# Designing an antibody Fv against a Pseudomonas putida HTH araC/xylS-type domain-containing protein

Target (residues written without a prefix): MSLSLQGRLSRSRERLVKRLILDRLASGIEVQALADACYLSRSHFSRAFKRSTGVAPQLWIQQQRIVRARKLLRGSDLSLSQIALECGFCDQAHFCRSFARAVGDTPLGWRAGS

Starting Fv (heavy chain H: and light chain L:, each numbered sequentially): VH: QVQLKESGPGLVAPSQSLSITCTVSGFPLSSHIVHWVRQPPGKGLEWLGVIYKRGKGFYNSALMSRVSISKDNSKSQVFLKMKSLQTDDTAMYYCARDVDDSDTVPEAMDYWGQGTSVTVSS VL: QAVVTQESALTTSPGETVTLTCRSSTGAVAGAHQANWVQEKPDHLFTGLIGGANNRLPGVPARFSGSLIGDKAALTITGAQTEDEAIYFCALLYSQYWVFGGGTKLTVL

Folding the sequences together gives this model.
């Protein structure tokens, strides 16, 4: 369904919250804090974010962790435990499970290209 | 300003090898990822592979290791090589830069070259 | 191998909102597919528009937006302009490989 522009985040609010998420990806950021930065209630922010991006804020955050992990796996020599920490996963085991579920390949398989 | 320009042989006989050079300017090749994509006449785009900043290439599995990508950072050049060409390898060949900003935009092909035409004909 | 499917052609008028879609043969398009949208204008002029399904690339006009809608990736042009007449390709990342759709020819009358 192609939704109307009503109920979406403004361009500036969308840019702001995406930047906040990416800047705090490793340390974590609460959805409430994102809503507060937009001067919206949590429920209103979550609906507006989903209309703007197609996904809920928490799912979008998890997707960015996987994107950053892909970049680190092929752009650095960091270990899997270091990558898990840099991306905001609680430990290496959590990272490996989340990556495999999202990507369909293990982190080491992705790094190697096989 | 960011520019990519492809240069290739134009015409290649079947079973021969192809070499195309992508010359880049306006950004340091050592800090960017570069993709290769082709477009057969009247058809859509086909991704061929990518070379990462550190020089490792990753390729479309459908091409069965016929493709290799390498680069020379000091010359600002990326090289596409393909072996065992057949007539269905006739296409426009493009190099495309990946986005520099790893913190704000995921992997994306932002700037493209103008392409070089390769015809495989006996 | 996965197939990425787009509308072959769409027609719109200046000022209208149009949505182009991108479907995966393997199921729902998800964030890990990192949907890309690329514009081709005449004489092989390719420009990236959207990465990661919903991230507008620098310099891209604000009327272009990307999202995940239902099981598909979507490119929406809000207030189409005559210069938006072009072919629009989507690309989806299947773990190791990018696969492009066939492209949508957008006509703006």
């Amino acid at each position: 369904m192609s939704l109307s522009l009503q109920g979406r985040l403004s361009r500036s609010r969308e840019r702001l919250v995406k930047r906040l998420i990416l800047d705090r990806l490793a340390s974590g950021i609460e959805v409430q804090a994102l809503a507060d930065a937009c001067y919206l209630s949590r429920s209103h922010f979550s609906r507006a974010f989903k209309r703007s991006t197609g996904v809920a804020p928490q799912l979008w955050i998890q997707q960015q962790r996987i994107v950053r992990a892909r970049k680190l796996l092929r752009g650095s020599d960091l270990s899997l435990s270091q990558i898990a920490l840099e991306c905001g996963f609680c430990d290496q085991a959590h990272f490996c499970r989340s990556f495999a579920r999202a990507v369909g390949d293990t982190p080491l398989g992705w790094r190697a290209g096989s | 300003q960011v520019q990519l320009k492809e240069s290739g042989p134009g015409l290649v006989a079947p079973s021969q090898s192809l070499s195309i050079t992508c010359t880049v300017s306006g950004f340091p090749l050592s800090s960017h990822i570069v993709h290769w994509v082709r477009q057969p006449p009247g058809k859509g785009l086909e991704w061929l592979g990518v070379i990462y900043k550190r020089g490792k290439g990753f390729y479309n599995s459908a091409l069965m290791s016929r493709v290799s990508i390498s680069k020379d950072n000091s010359k600002s050049q990326v090289f596409l090589k393909m072996k065992s060409l057949q007539t269905d390898d006739t296409a426009m060949y493009y190099c495309a830069r990946d986005v520099d900003d790893s913190d704000t935009v995921p992997e994306a092909m932002d700037y493209w070259g103008q392409g070089t035409s390769v015809t495989v004909s006996s | 191998q996965a197939v990425v499917t787009q509308e072959s052609a769409l027609t719109t008028s200046p000022g209208e909102t149009v949505t182009l879609t991108c479907r995966s043969s393997t199921g729902a398009v998800a964030g890990a597919h990192q949907a890309n949208w690329v514009q081709e204008k005449p004489d092989h002029l390719f420009t990236g528009l959207i990465g990661g399904a919903n991230n507008r690339l620098p310099g891209v006009p604000a009327r272009f937006s990307g999202s995940l809608i239902g099981d598909k990736a979507a490119l929406t042009i809000t207030g189409a302009q005559t210069e938006d007449e072009a072919i629009y390709f989507c690309a989806l990342l299947y773990s190791q490989y990018w696969v492009f759709g066939g492209g949508t020819k957008l006509t703006v009358l």

Every structure and binding effect described here is computed, and none has been measured.

## 1. H:P106S

Claim: the H:P106S mutant and the starting design bind about equally. True or false?

Prediction: False; the mutant binds better and becomes the incumbent, the best design so far.

In CDR-H3, H:Pro106 only grazes the target's Val67 and Lys71, whereas serine hydrogen-bonds to Lys71 through its backbone. H:Asp98 and H:Asp101 gain salt bridges to that lysine, while H:Ser102 and H:Val105 lose their backbone bonds to it and H:Asp103 loses its salt bridge to Arg68. Removing proline's rigid ring may let the loop settle around Lys71.

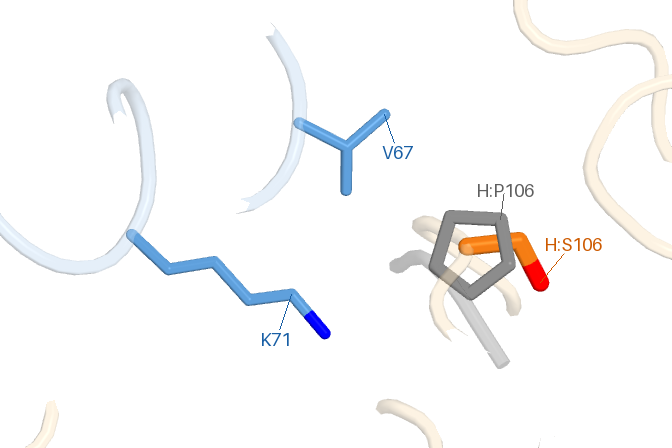
H:P106S beside Val67 and Lys71, with the old side chain gray, the new one orange and target residues blue. Dashes in these pictures mark polar contacts in a single prediction; some don't hold up in repeat predictions, and the text doesn't count them.

## 2. H:E107S

Is H:E107S likely to strengthen binding?

Prediction: No, it probably weakens it greatly.

The neighboring H:Glu107 packs against Val67 and forms a salt bridge with Arg70. Serine is short and uncharged, so it probably replaces neither interaction, and no reliable binding arrangement emerges.

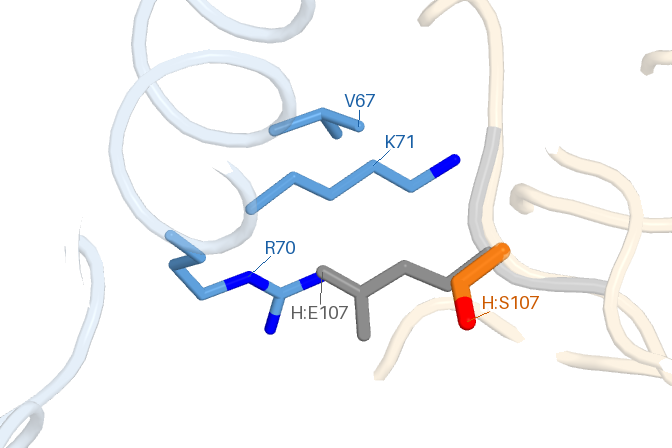
H:E107S with Val67, Arg70 and Lys71.

## 3. L:R56F

Does L:R56F strengthen the binder's hold on the target?

Prediction: No, binding stays roughly where it was, and the incumbent remains.

L:Arg56 in CDR-L2 rests against the similarly charged Arg11. Phenylalanine removes that repulsion and lies against Arg11, Glu14 and Arg15. Other contacts reshuffle: L:Ala53 and L:Leu68 gain hydrogen bonds, but L:Asn54 loses its bond to Trp60 and L:Asn55 its bond to Lys18. Gains and losses may cancel.

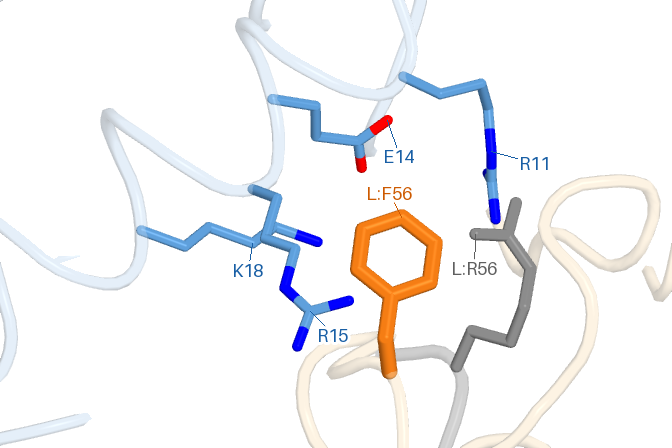
L:R56F with Arg11, Glu14, Arg15 and Lys18.

## 4. H:Y52N

Compared with the incumbent, has the H:Y52N mutant improved binding?

Prediction: No, binding has declined sharply.

H:Tyr52 in CDR-H2 lies against Arg74, and aromatic rings make good partners for arginine's flat, charged end. The smaller asparagine plausibly cannot supply that support, and the complex cannot be modelled with confidence.

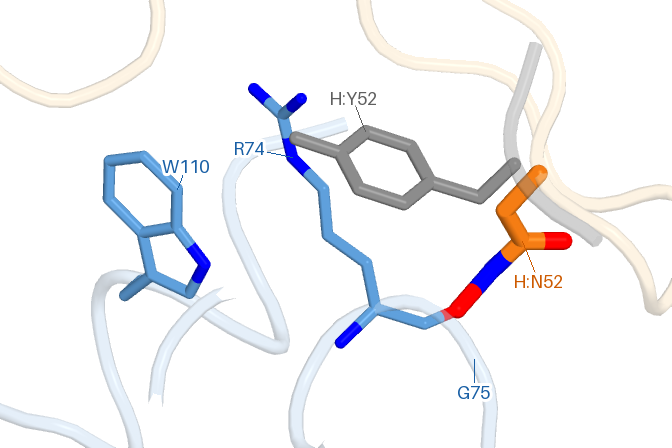
H:Y52N with Arg74, Gly75 and Trp110.

## 5. H:F58G

Is the H:F58G mutant an improvement over the incumbent?

Prediction: No, it's a large step backward.

H:Phe58, also in CDR-H2, covers Arg74 and Gly113. Glycine makes no lasting contact, and the binder shifts. H:Tyr52 and H:Lys56 pick up Gly75, but H:Arg54 loses its salt bridge to Asp77. The ring seems to help seat this loop.

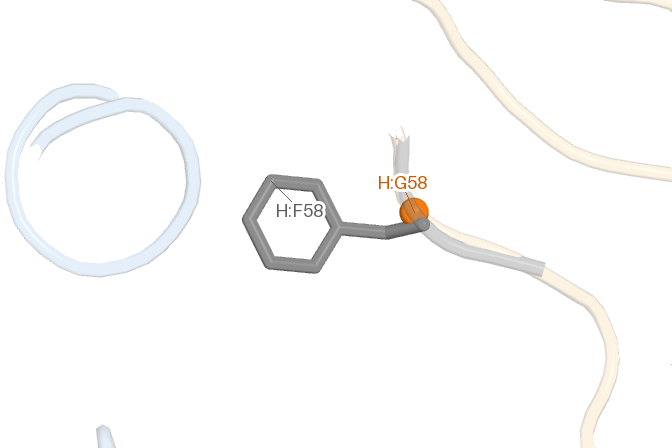
H:F58G, with the earlier binder overlaid on the mutant's pose and no target residue near enough to draw.

## 6. L:N54S

Claim: the L:N54S mutant and the incumbent bind about equally. True or false?

Prediction: False; the mutant binds better, and the swap is kept.

L:Asn54 in CDR-L2 hydrogen-bonds to Lys18, Trp60 and the backbone of Thr53. Serine keeps the backbone bond to Lys18 and the packing on Thr53, trading the other bonds for a side-chain bond to Lys18. Framework residue L:Leu68 now pairs backbone to backbone with Thr53, perhaps because the smaller side chain allows a closer fit.

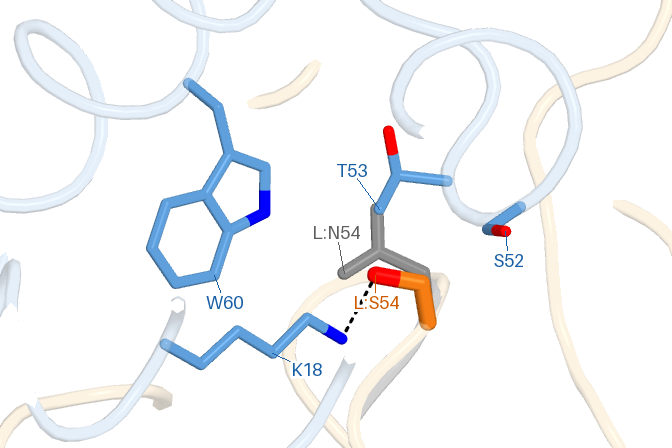
L:N54S with Lys18, Ser52, Thr53 and Trp60.

## 7. H:Y52N

On this new incumbent, is H:Y52N likely to strengthen binding?

Prediction: No, it probably weakens it severely.

This time asparagine hydrogen-bonds to the backbone of Arg74, replacing tyrosine's packing. L:Ser95 and L:Gln96 gain bonds to Trp110, while L:Gln96 loses one to Asp105. The new polar contacts apparently cannot compensate for the tyrosine.

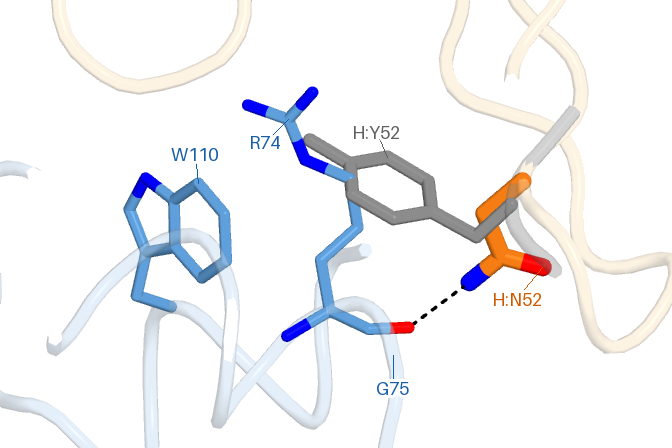
H:Y52N with Arg74, Gly75 and Trp110.

## 8. H:Y52F

Does H:Y52F strengthen the binder's hold?

Prediction: No, binding gets much weaker.

Phenylalanine packs against Arg74 just as tyrosine does, so the contacts do not explain the drop. The missing hydroxyl is the only chemical difference, suggesting that a ring alone is insufficient.

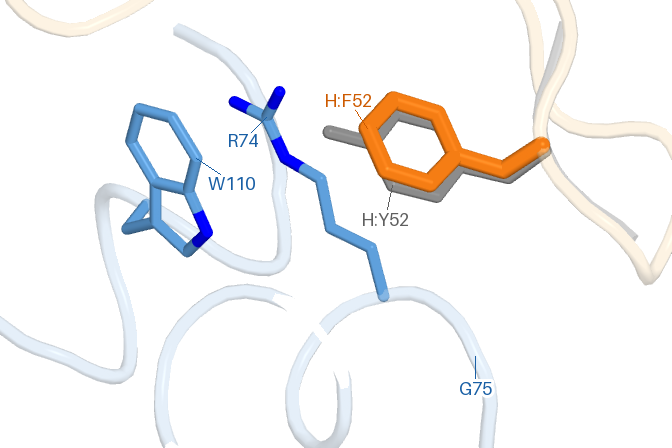
H:Y52F with Arg74, Gly75 and Trp110.

## 9. H:R54M + L:S95Y

Compared with the incumbent, has H:R54M + L:S95Y improved binding?

Prediction: Yes, binding has improved, and both swaps carry forward.

In CDR-H2, methionine keeps H:Arg54's packing on Gly75 and Ser76 but gives up the Asp77 salt bridge. In CDR-L3, L:Ser95 only brushes the target. Tyrosine spreads across Val103, Asp105 and Trp110, hydrogen-bonds to Asp105 and reaches Arg70 through its backbone.

Elsewhere, H:Ile33 meets Lys71 and L:Ser67 bonds to the backbone of Gly54, while L:Gln96 lets go of Asp105 and Gly113. Tyrosine's broader fit is a plausible contributor, but neither swap can be credited alone.

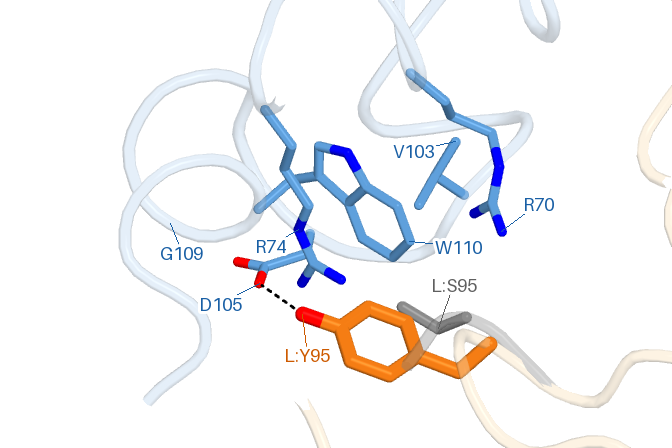
L:S95Y with Arg70, Arg74, Val103, Asp105, Gly109 and Trp110.

## 10. H:Y52N

With those swaps in place, is H:Y52N an improvement over the incumbent?

Prediction: No, it's a major step backward.

Without H:Tyr52 against Arg74, the mutant has no dependable placement on the target. The gains elsewhere do not appear to make this tyrosine dispensable.

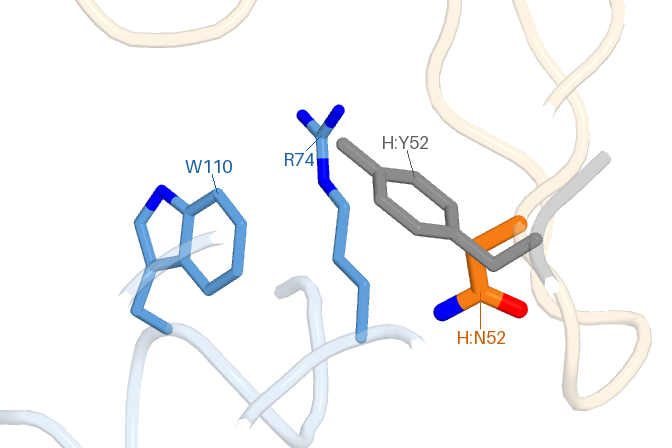
H:Y52N with Arg74 and Trp110.

## 11. H:E107P

Claim: the H:E107P mutant and the incumbent bind about equally. True or false?

Prediction: False; the mutant binds far worse.

As with serine, no trustworthy complex emerges to replace the one in which H:Glu107 meets Val67 and Arg70. Both substitutes lack glutamate's reach and negative charge, which points to the Arg70 salt bridge as an anchor.

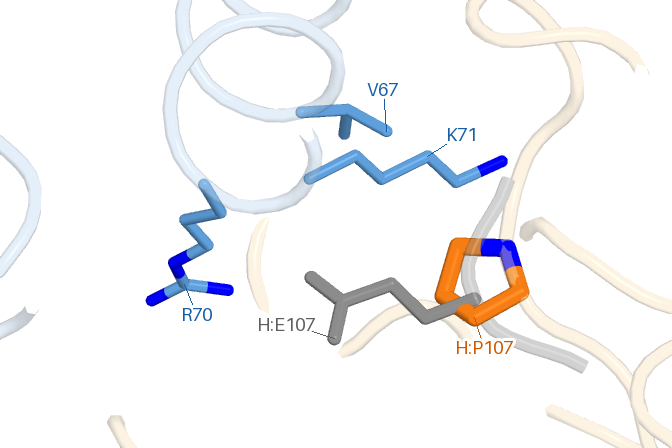
H:E107P with Val67, Arg70 and Lys71.

## 12. L:L93F

Is L:L93F likely to strengthen binding?

Prediction: No, it probably weakens it.

L:Leu93 in CDR-L3 makes only glancing contact with Arg70. Phenylalanine presses against Arg70 and Trp110, but H:Val105 loses its packing on Val67 and Arg68, and H:Glu107 loses Val67. The bulkier ring may gain its contacts by displacing CDR-H3.

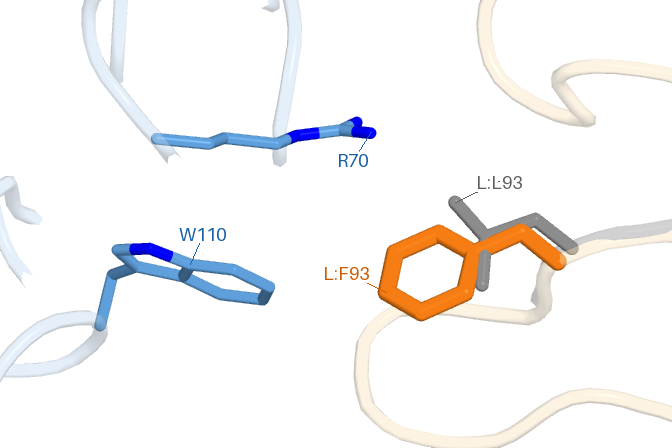
L:L93F with Arg70 and Trp110.

## 13. L:Y95R

Does L:Y95R strengthen the binder's hold?

Prediction: No, binding gets weaker.

Arginine rests on Gly104 and bonds to its backbone, abandoning L:Tyr95's contacts with Arg70, Val103, Asp105 and Trp110. L:Ser67 also loses its bond to Gly54. Although Asp105 is nearby, no salt bridge forms, and this patch seems better suited to tyrosine's broad ring.

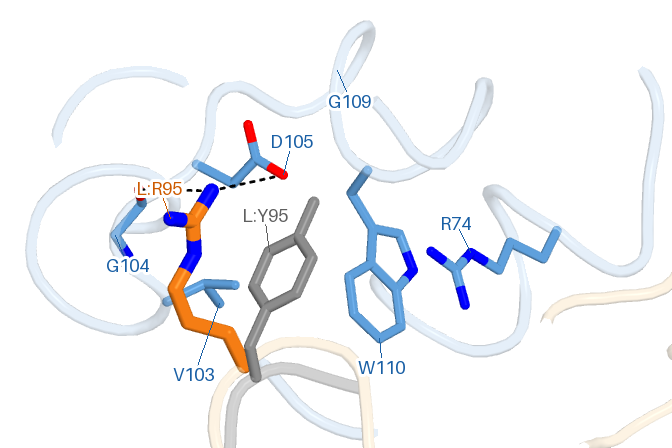
L:Y95R with Arg74, Val103, Gly104, Asp105, Gly109 and Trp110.

## 14. H:M54R + L:S54N

Compared with the incumbent, has H:M54R + L:S54N improved binding?

Prediction: No, binding has declined.

Both swaps restore starting residues. H:Arg54 regains its salt bridge to Asp77, and L:Asn54 its bonds to Trp60 and the Thr53 backbone. However, framework residues L:Ser67 and L:Leu68 lose their bonds to the backbone of Gly54 and Thr53. That fits the earlier preference for L:Ser54, though the effect of H:M54R cannot be separated out.

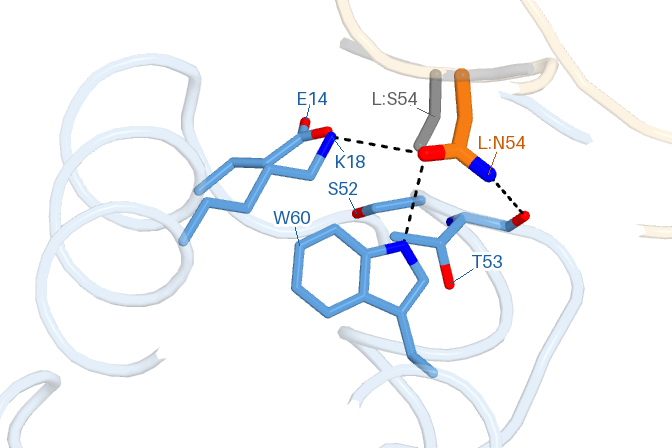
L:S54N with Glu14, Lys18, Ser52, Thr53 and Trp60.

## 15. H:F58G + L:L93N

Is the H:F58G + L:L93N mutant an improvement over the incumbent?

Prediction: No, it's a long step backward.

The swaps remove the ring covering Arg74 and Gly113 and put a polar group where leucine skims Arg70. The binder's position becomes uncertain. H:F58G alone was very damaging earlier and could account for this, leaving the effect of L:L93N unknown.

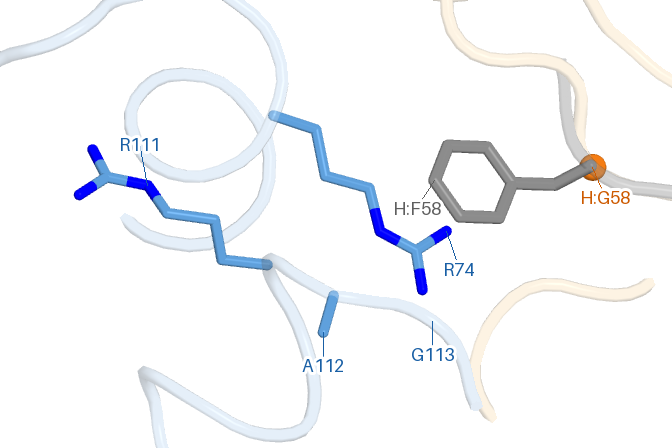
H:F58G with Arg74, Arg111, Ala112 and Gly113, the mutant overlaid on the earlier design's pose.

## 16. L:Y95D

Claim: the L:Y95D mutant and the incumbent bind about equally. True or false?

Prediction: False; the mutant binds much worse.

Aspartate only skims Arg70, Val103 and Trp110, losing tyrosine's packing and hydrogen bonds, and the L:Ser67 bond to Gly54 disappears. Like arginine, it apparently fails to cover the patch, and its charge may also repel Asp105.

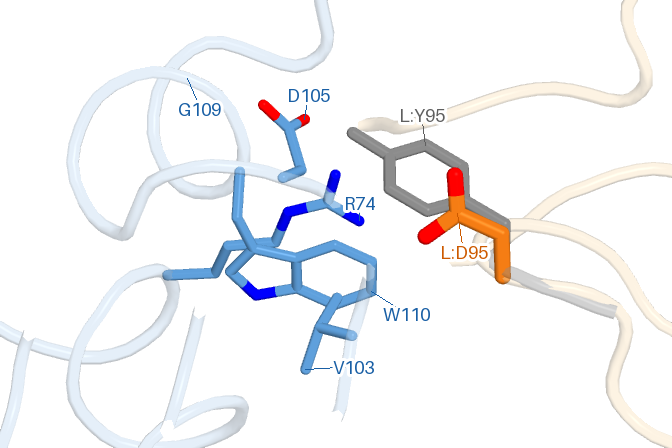
L:Y95D with Arg74, Val103, Asp105, Gly109 and Trp110.

## 17. H:S106P

Is H:S106P likely to strengthen binding?

Prediction: No, it probably weakens it substantially.

The restored proline packs against Val67 but lacks serine's backbone bond to Lys71. H:Ile33 loses Lys71 too, and H:Val105 leaves Leu22 and Gln64, although H:Thr104 picks up Leu22. This supports the idea that proline holds CDR-H3 in a less suitable shape.

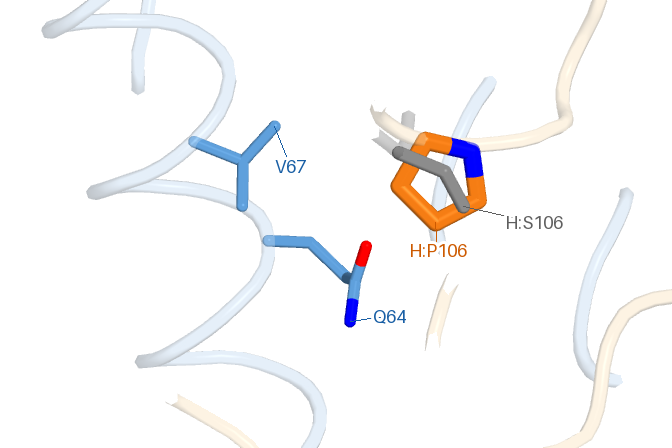
H:S106P with Gln64 and Val67.

## The best design

The best design comes from mutant 9 and carries H:R54M + H:P106S + L:N54S + L:S95Y. It is predicted to bind far better than the start, with a confidently modelled interface.

Final Fv: VH: QVQLKESGPGLVAPSQSLSITCTVSGFPLSSHIVHWVRQPPGKGLEWLGVIYKMGKGFYNSALMSRVSISKDNSKSQVFLKMKSLQTDDTAMYYCARDVDDSDTVSEAMDYWGQGTSVTVSS VL: QAVVTQESALTTSPGETVTLTCRSSTGAVAGAHQANWVQEKPDHLFTGLIGGASNRLPGVPARFSGSLIGDKAALTITGAQTEDEAIYFCALLYYQYWVFGGGTKLTVL

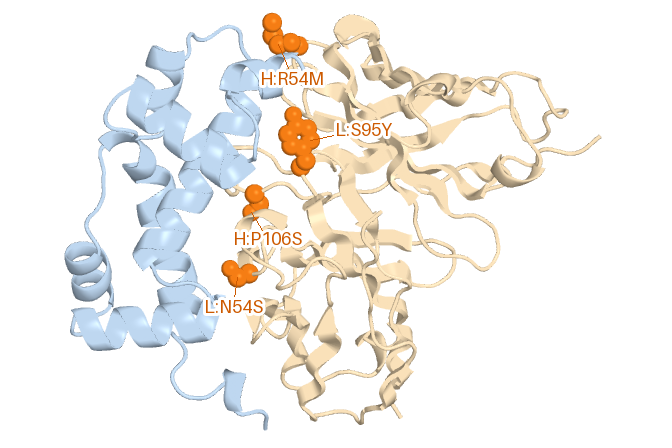
The whole final complex, with the target pale blue, the binder pale orange and side chains that differ from the start as orange spheres.

## What this target wants

The predictions favor a binder built around the target's basic residues Arg70, Lys71 and Arg74. Arg70 wants the long acidic side chain of H:Glu107. Lys71 is met by H:Asp98 and the backbone of H:Ser106, with H:Val105 packing nearby. Arg74 wants the rings of H:Tyr52 and H:Phe58, including the tyrosine's hydroxyl.

On the light chain, they favor tyrosine at L:95 to cover Val103, Asp105 and Trp110. A small polar serine at L:54 suits Lys18 and accompanies framework bonding to the Thr53 backbone. Methionine at H:54 is compatible with the best design, though its own contribution is unresolved, and L:56 accepts arginine or phenylalanine.

They argue against proline at H:106 or H:107, serine at H:107, trimming the aromatic side chains at H:52 or H:58, phenylalanine at L:93, and arginine or aspartate at L:95. Above all, they favor swaps that preserve these anchors, since a new local contact can come at the cost of others.